How does a binder hold on to a helical surface that is mostly charged? The target, a four helix bundle protein from Bacteroidota, presents a row of glutamates interspersed with basic residues and little exposed hydrocarbon. A partner must compete with water for these groups.

Target: MSGKIERFEDLTCWQSARDLVKLVFIHSRQGELSHDWDMRSQLKRAALSSQNNIAEGFCRYYKNEFIRFLDIAQSSVGEIQSMCYNLEDLDYLPVEAIEEIRSKATETRSRTLGLIRYLSTGRKTSENNPNA

Starting nanobody: EVQLVESGGGVVQPGGSLRLSCVASRIDVSSNTMAWYRQTPGNQRDWLATIREDGIIKYADSVKGRFTVSRDNAKNTVYLQMNSLRPEDTALYYCRDITRSYWGQGTLVTVSS

Backbone model:
Amino acid sequence: MSGKIERFEDLTCWQSARDLVKLVFIHSRQGELSHDWDMRSQLKRAALSSQNNIAEGFCRYYKNEFIRFLDIAQSSVGEIQSMCYNLEDLDYLPVEAIEEIRSKATETRSRTLGLIRYLSTGRKTSENNPNA
Amino acid sequence: EVQLVESGGGVVQPGGSLRLSCVASRIDVSSNTMAWYRQTPGNQRDWLATIREDGIIKYADSVKGRFTVSRDNAKNTVYLQMNSLRPEDTALYYCRDITRSYWGQGTLVTVSS
């Protein structure tokens, strides 16, 4: 999306995170993963954390807070990337399903890091003060 | 918009070979996980193989050893080399960008004597 960013829904990293949440929740209902409550819970929590931290960061008044929340979001996606190895090792999902989750996670993290870089090339965070 | 165009399908005898091509536009095949699927009438699409952006390739058991995926980044193209073809390989073959879930139109492969 190359248009003007006015709402968190316009962010491509948020859109990608929303798709990642959908994939994680759908695939958590199948295969051996459906029987492992701990793994399901951890995957779902990490996916939601990524989507919600992007949105929450966008809603913050200061740019440095937005960056901080984006860093949390991309880290949460990193947890999903890590757990994809466990899904593969334990044969918890078909290979295709794991690749869907993994590739979407990679895209989500890449887009989130790209936004962090974009925001970091602007005013330094120490210069952001509403009373200035 | 993203477009994936498969080609190279046709009629071939059992034991024969065919190479399918998938030319992508508006995405780079080198930056996305690309996949091949096939579909017979009345059935869901079956996953056959993926090639990841980092070059890791995975195959379904049904085609492992007979099919090979490759890509040519300069031509923005993914290939499926199909060897030792069997009548049960008769299907419509699709290319997919798994990362963004875009599908091609499919190319028909018929294996018959």

Residues are numbered sequentially along each chain, not by an antibody scheme. All structures and outcomes here come from computer prediction, with nothing measured in an assay. Each design is compared with the current lead, initially the starting nanobody.

## Design 1

Binder Thr99, in CDR3, rests against target Ser103 and Glu107, and its backbone hydrogen-bonds to Lys104. Is p.Thr99Pro likely to harm binding?

Yes, the prediction is weaker. Proline keeps Ser103 and Lys104 but loses Glu107. Although binder Thr50 gains target Glu99, binder Thr33 and Glu53 both release target Arg102, which may explain the decline.

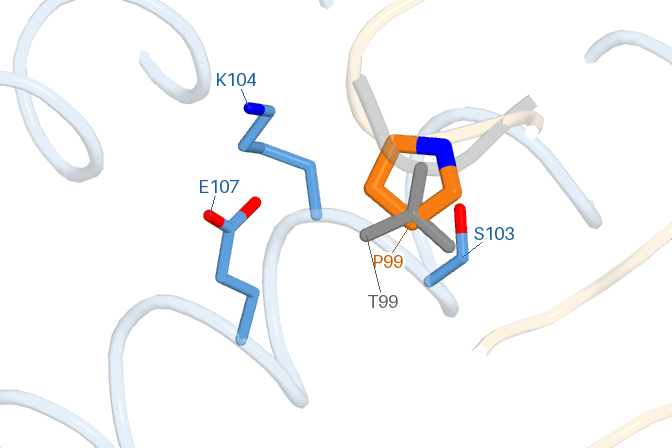
Here p.Thr99Pro is shown by target Ser103, Lys104 and Glu107, with the old side chain gray, the new orange and the target blue. The close-ups each come from a single predicted structure, whose polar contacts are dashed; some don't hold up in repeat predictions, and the text doesn't count them.

## Design 2

Binder Thr33, in CDR1, hydrogen-bonds to target Arg102. Would p.Thr33His leave binding unaffected?

No, predicted binding drops sharply, and no reliable complex emerges. The ring may be too bulky here.

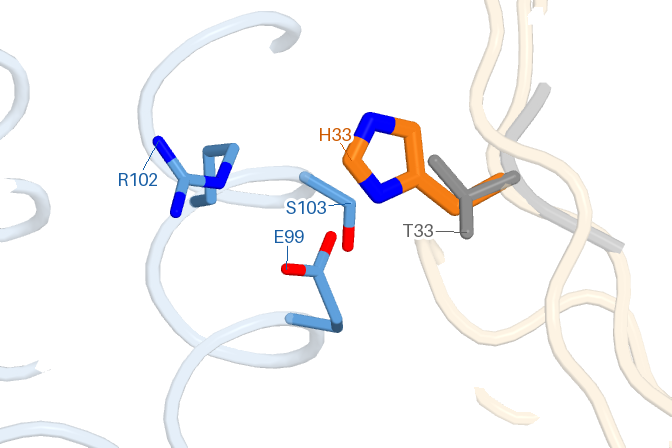
The replacement p.Thr33His near target Glu99, Arg102 and Ser103.

## Design 3

Binder Thr33 and Glu53 hold target Arg102, while binder Thr99 lies along Ser103, Lys104 and Glu107, and binder Arg100 pairs with that glutamate. How does p.Thr33Ile + p.Glu53Arg + p.Thr99Met + p.Arg100Tyr change affinity?

It probably lowers it greatly, leaving the pose uncertain. Two salt bridges are given up, but no single replacement can be blamed.

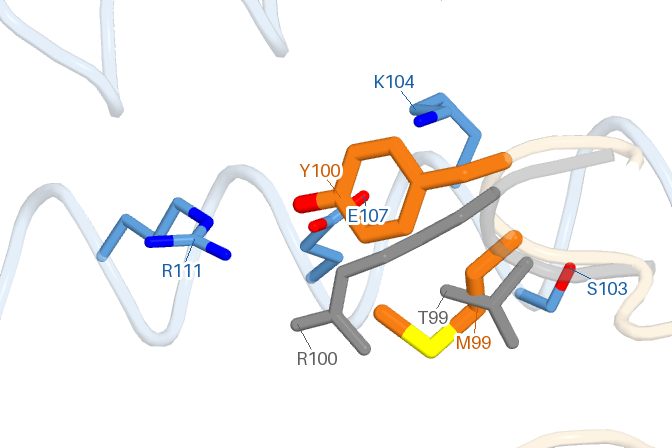
On the earlier pose, p.Thr99Met + p.Arg100Tyr beside target Ser103, Lys104, Glu107 and Arg111.

## Design 4

Binder Arg96, in CDR3, forms salt bridges with target Glu96 and Glu100. Could p.Arg96Phe cost the binder some grip?

Yes, a great deal in the model, which cannot place the binder confidently. A neutral ring presumably leaves both carboxylates uncompensated.

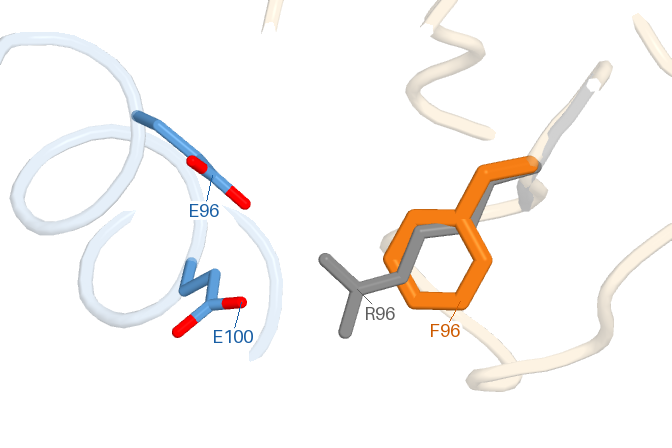
On the earlier pose, p.Arg96Phe beside target Glu96 and Glu100.

## Design 5

Binder Lys58, in CDR2, pairs with target Glu88 and touches Val95, and binder Ile98 leans on target Glu100. Binder Asp28 and Ser101 make no lasting contact. Say we introduce p.Asp28Ser + p.Lys58Arg + p.Ile98Met + p.Ser101Asn: gain, loss or no real change?

A predicted gain, making this the current lead. Arg58 keeps lysine's partners, Met98 spans target Glu99 and Glu100, and Ser28 and Asn101 remain uninvolved. Binder Thr50 picks up target Glu99, while binder Thr99 leaves Ser103. Broader packing may help, though the credit cannot be divided.

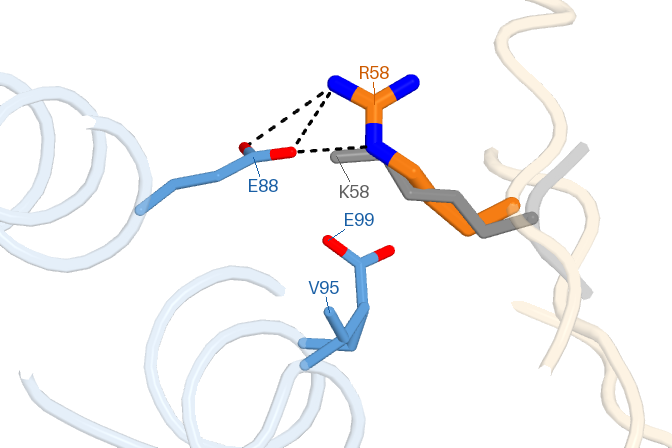
The replacement p.Lys58Arg near target Glu88, Val95 and Glu99.

## Design 6

Binder Met98 covers target Glu99 and Glu100, binder Glu53 now only grazes target Thr106, binder Arg100 sits near the like-charged target Arg111, and binder Ser31 is free. If p.Ser31Thr + p.Glu53Ser + p.Met98Ile + p.Arg100Gln were the only difference, would binding stay the same?

No, it is expected to decrease. Gln100 hydrogen-bonds to target Glu107, but Thr31 and Ser53 hold nothing. Target Glu99 loses binder residues 50 and 98 while gaining Arg52, and binder Thr99 regains Ser103. Reduced packing or lost positive charge could be responsible.

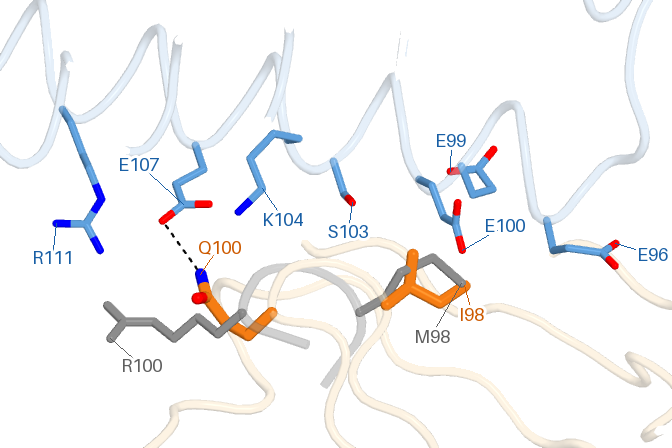
The pair p.Met98Ile + p.Arg100Gln along target Glu96, Glu99, Glu100, Ser103, Lys104, Glu107 and Arg111.

## Design 7

Binder Arg100 lies close to target Arg111, another positive charge. Is p.Arg100Phe likely to be harmful?

Yes, severely so by prediction, with no dependable pose. Attraction to nearby target Glu107, its partner in the starting complex, may outweigh the repulsion.

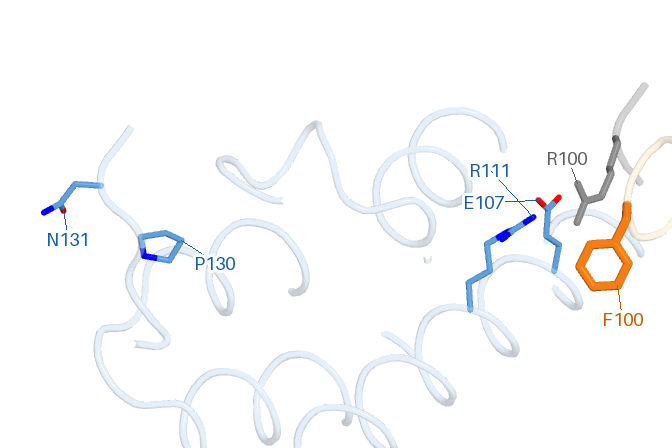
The replacement p.Arg100Phe near target Glu107, Arg111, Pro130 and Asn131.

## Design 8

Binder Ile57, in CDR2, has no steady hold on the target. Is it true that p.Ile57Thr would leave binding unaffected?

No, computed binding rises, and this becomes the current lead. Threonine makes no steady contact either, so the interface offers no explanation.

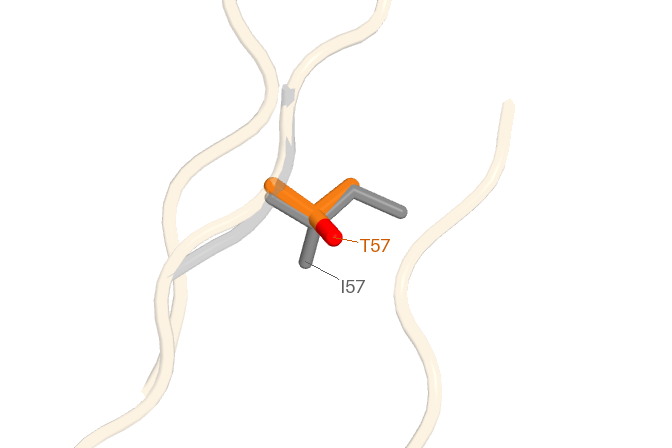
The replacement p.Ile57Thr, with no target residue close enough to draw.

## Design 9

Binder Ser31, in CDR1, does not engage the target. How does p.Ser31Thr change affinity?

It probably leaves it about unchanged, and the current lead stays. Threonine is equally detached, so its extra methyl seems to matter little.

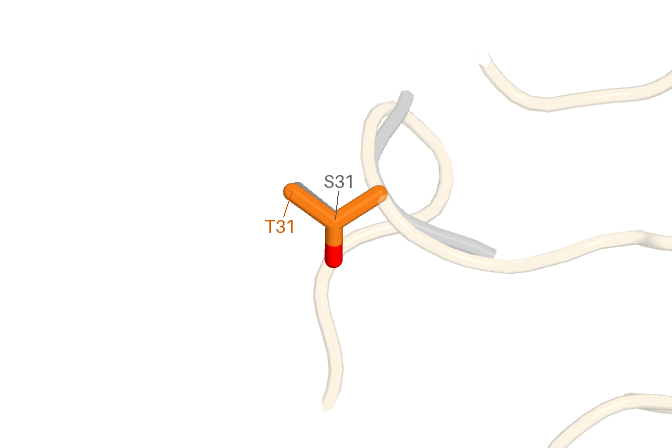
The replacement p.Ser31Thr, with no target residue in drawing range.

## Design 10

Binder Thr33 now touches target Ser103. In CDR3, Arg96 bridges target Glu96 and Glu100, Thr99 meets target Lys104 and Glu107, and Arg100 neighbors target Arg111. Could p.Thr33Val + p.Arg96Gln + p.Thr99Arg + p.Arg100Ser loosen the grip?

Yes, the modelled grip loosens drastically and the pose becomes unreliable. Removing both arginines plausibly contributes, and the new one evidently cannot rescue the combination.

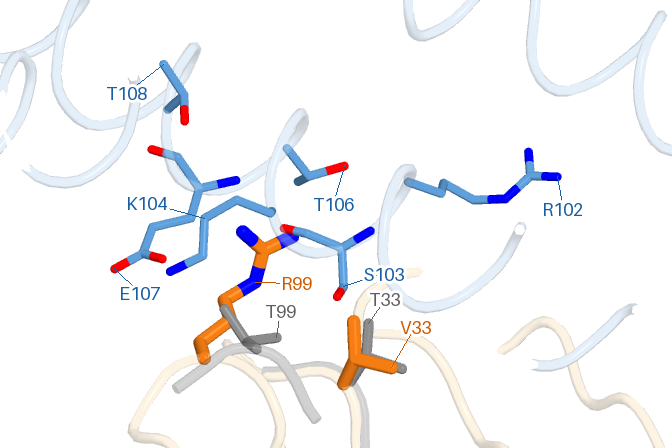
On the earlier pose, p.Thr33Val + p.Thr99Arg along target Arg102, Ser103, Lys104, Thr106, Glu107 and Thr108.

## Design 11

Binder Arg58 pairs with target Glu88 and lies against Val95. Say we make p.Arg58Glu: gain, loss or no real change?

A large predicted loss, without a convincing complex. Charge reversal likely turns a salt bridge into repulsion.

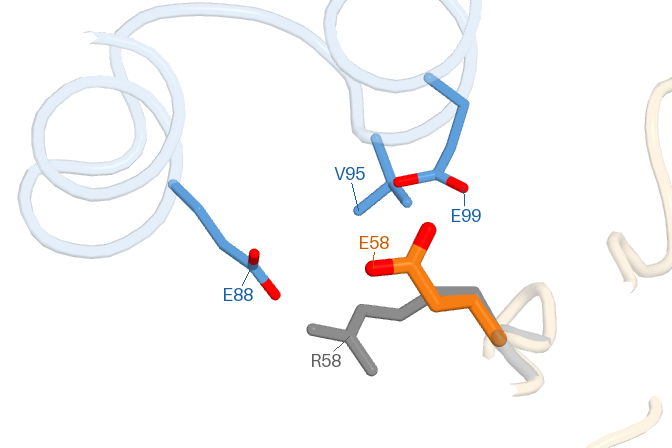
On the earlier pose, p.Arg58Glu beside target Glu88, Val95 and Glu99.

## Design 12

Binder Thr50 and Arg52, in CDR2, meet target Glu99, the arginine forming a salt bridge while also touching target Arg102. Binder Arg58 holds target Glu88 and Val95, and binder Thr99 meets Lys104 and Glu107. With p.Thr50Glu + p.Arg52Tyr + p.Arg58Ser + p.Thr99Ile, would binding remain the same?

No, it is predicted to fall steeply, and no firm pose is found. Trading two positive charges for a negative one probably suits this acidic patch poorly, though no replacement is isolated.

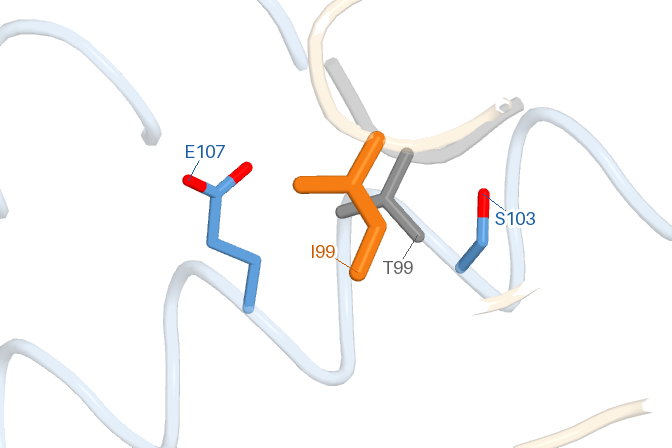
On the earlier pose, p.Thr99Ile beside target Ser103 and Glu107.

## Design 13

In the current lead, binder Thr99 touches target Glu107 and bonds through its backbone to Lys104. Is p.Thr99Pro likely to be harmful here?

No, it is predicted to help, and the design becomes the current lead. Proline keeps the backbone bond and nestles against target Ser103, Lys104 and Glu107. Binder Thr50 gains a hydrogen bond to target Glu99, binder Arg58 reaches that glutamate too, and binder Met98 adds Ser103. Unlike in design 1, no contacts are sacrificed, suggesting that a rigid ring helps only when the surrounding residues accommodate it.

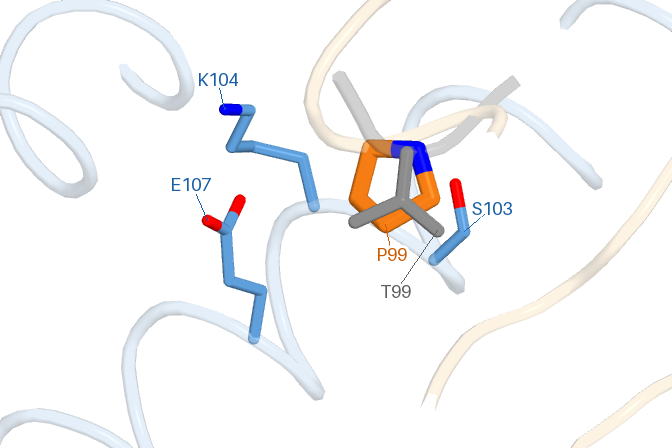
The replacement p.Thr99Pro near target Ser103, Lys104 and Glu107.

## Design 14

Binder Glu53, in CDR2, just brushes target Thr106. Would p.Glu53Asp leave binding unaffected?

No, computed binding drops. Aspartate keeps the charge and the same faint contact, so the cause is unclear.

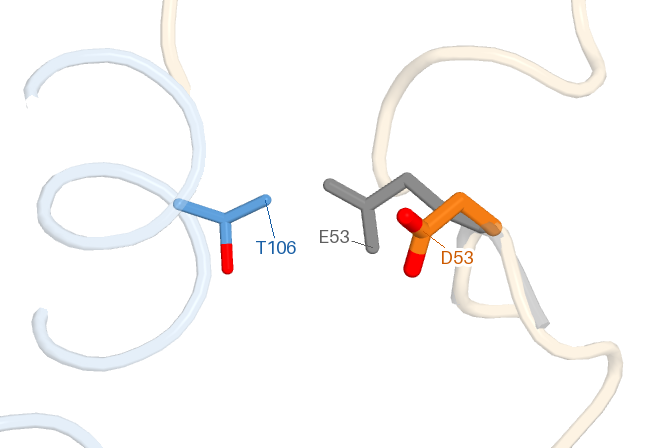
The replacement p.Glu53Asp near target Thr106.

## Design 15

Binder Met98, in CDR3, stretches across target Glu99, Glu100 and Ser103. How does p.Met98Asn change affinity?

It probably lowers it substantially, with the binder's placement left in doubt. A short polar side chain likely cannot cover the same surface.

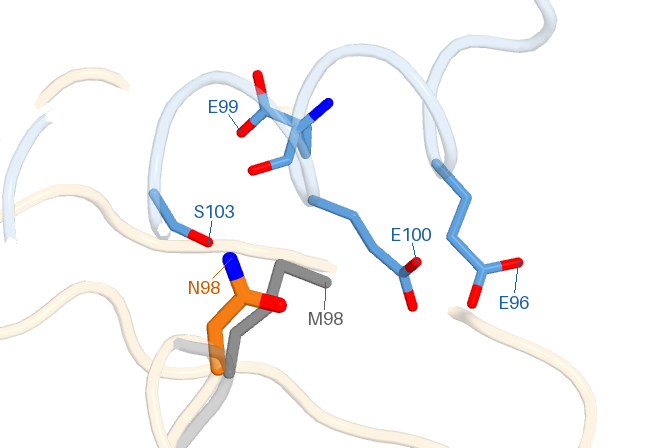
On the earlier pose, p.Met98Asn beside target Glu96, Glu99, Glu100 and Ser103.

## Design 16

Binder Thr50, Arg58 and Met98 converge on target Glu99. Arg58 also holds target Glu88 and Val95, while Met98 touches target Glu100 and, like binder Thr33, Ser103. Could p.Thr33Lys + p.Thr50Val + p.Arg58Phe + p.Met98Gln cost some grip?

Yes, the predicted loss is large, and no trustworthy pose remains. Losing a hydroxyl, a salt bridge and nonpolar packing could each contribute.

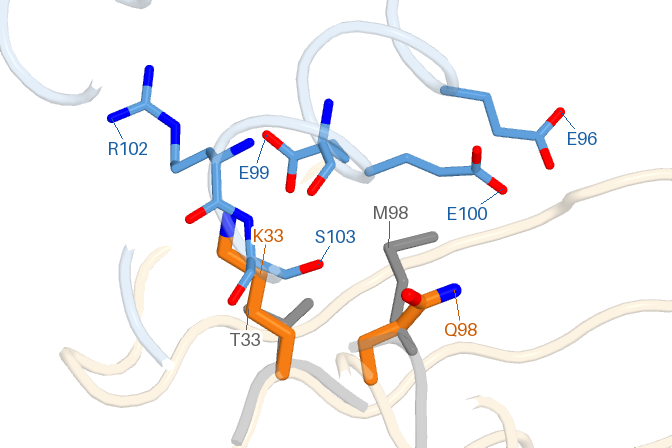
On the earlier pose, p.Thr33Lys + p.Met98Gln along target Glu96, Glu99, Glu100, Arg102 and Ser103.

## What the target asks for

The best overall is design 13, predicted to bind far better than the start, with a confidently modelled interface. It carries p.Asp28Ser + p.Ile57Thr + p.Lys58Arg + p.Ile98Met + p.Thr99Pro + p.Ser101Asn.

Final nanobody: EVQLVESGGGVVQPGGSLRLSCVASRISVSSNTMAWYRQTPGNQRDWLATIREDGITRYADSVKGRFTVSRDNAKNTVYLQMNSLRPEDTALYYCRDMPRNYWGQGTLVTVSS

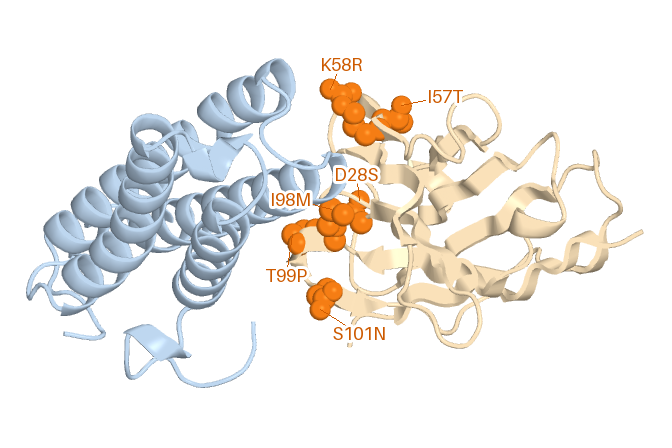
The final complex, with the target pale blue, the binder pale orange and side chains differing from the start as orange spheres.

The predictions favor positive charges spaced to match the target's glutamates: binder Arg58 with Glu88, Arg52 with Glu99, Arg96 with Glu100, and Arg100 with Glu107. Binder framework residues Tyr37 and Trp47, never varied, cover target Val95 and Glu96, with the tyrosine supplying a hydrogen bond.

Between the charges, the models favor close packing: binder Met98 across the helix, small hydroxyl-bearing threonines at 33 and 50, and Pro99 once its surroundings suit it. They also prefer binder Glu53 and Thr57, for reasons the contacts do not reveal. They argue against aromatic rings at binder positions 96 and 100, an acid at 58, bulk at 33 and a short polar side chain at 98.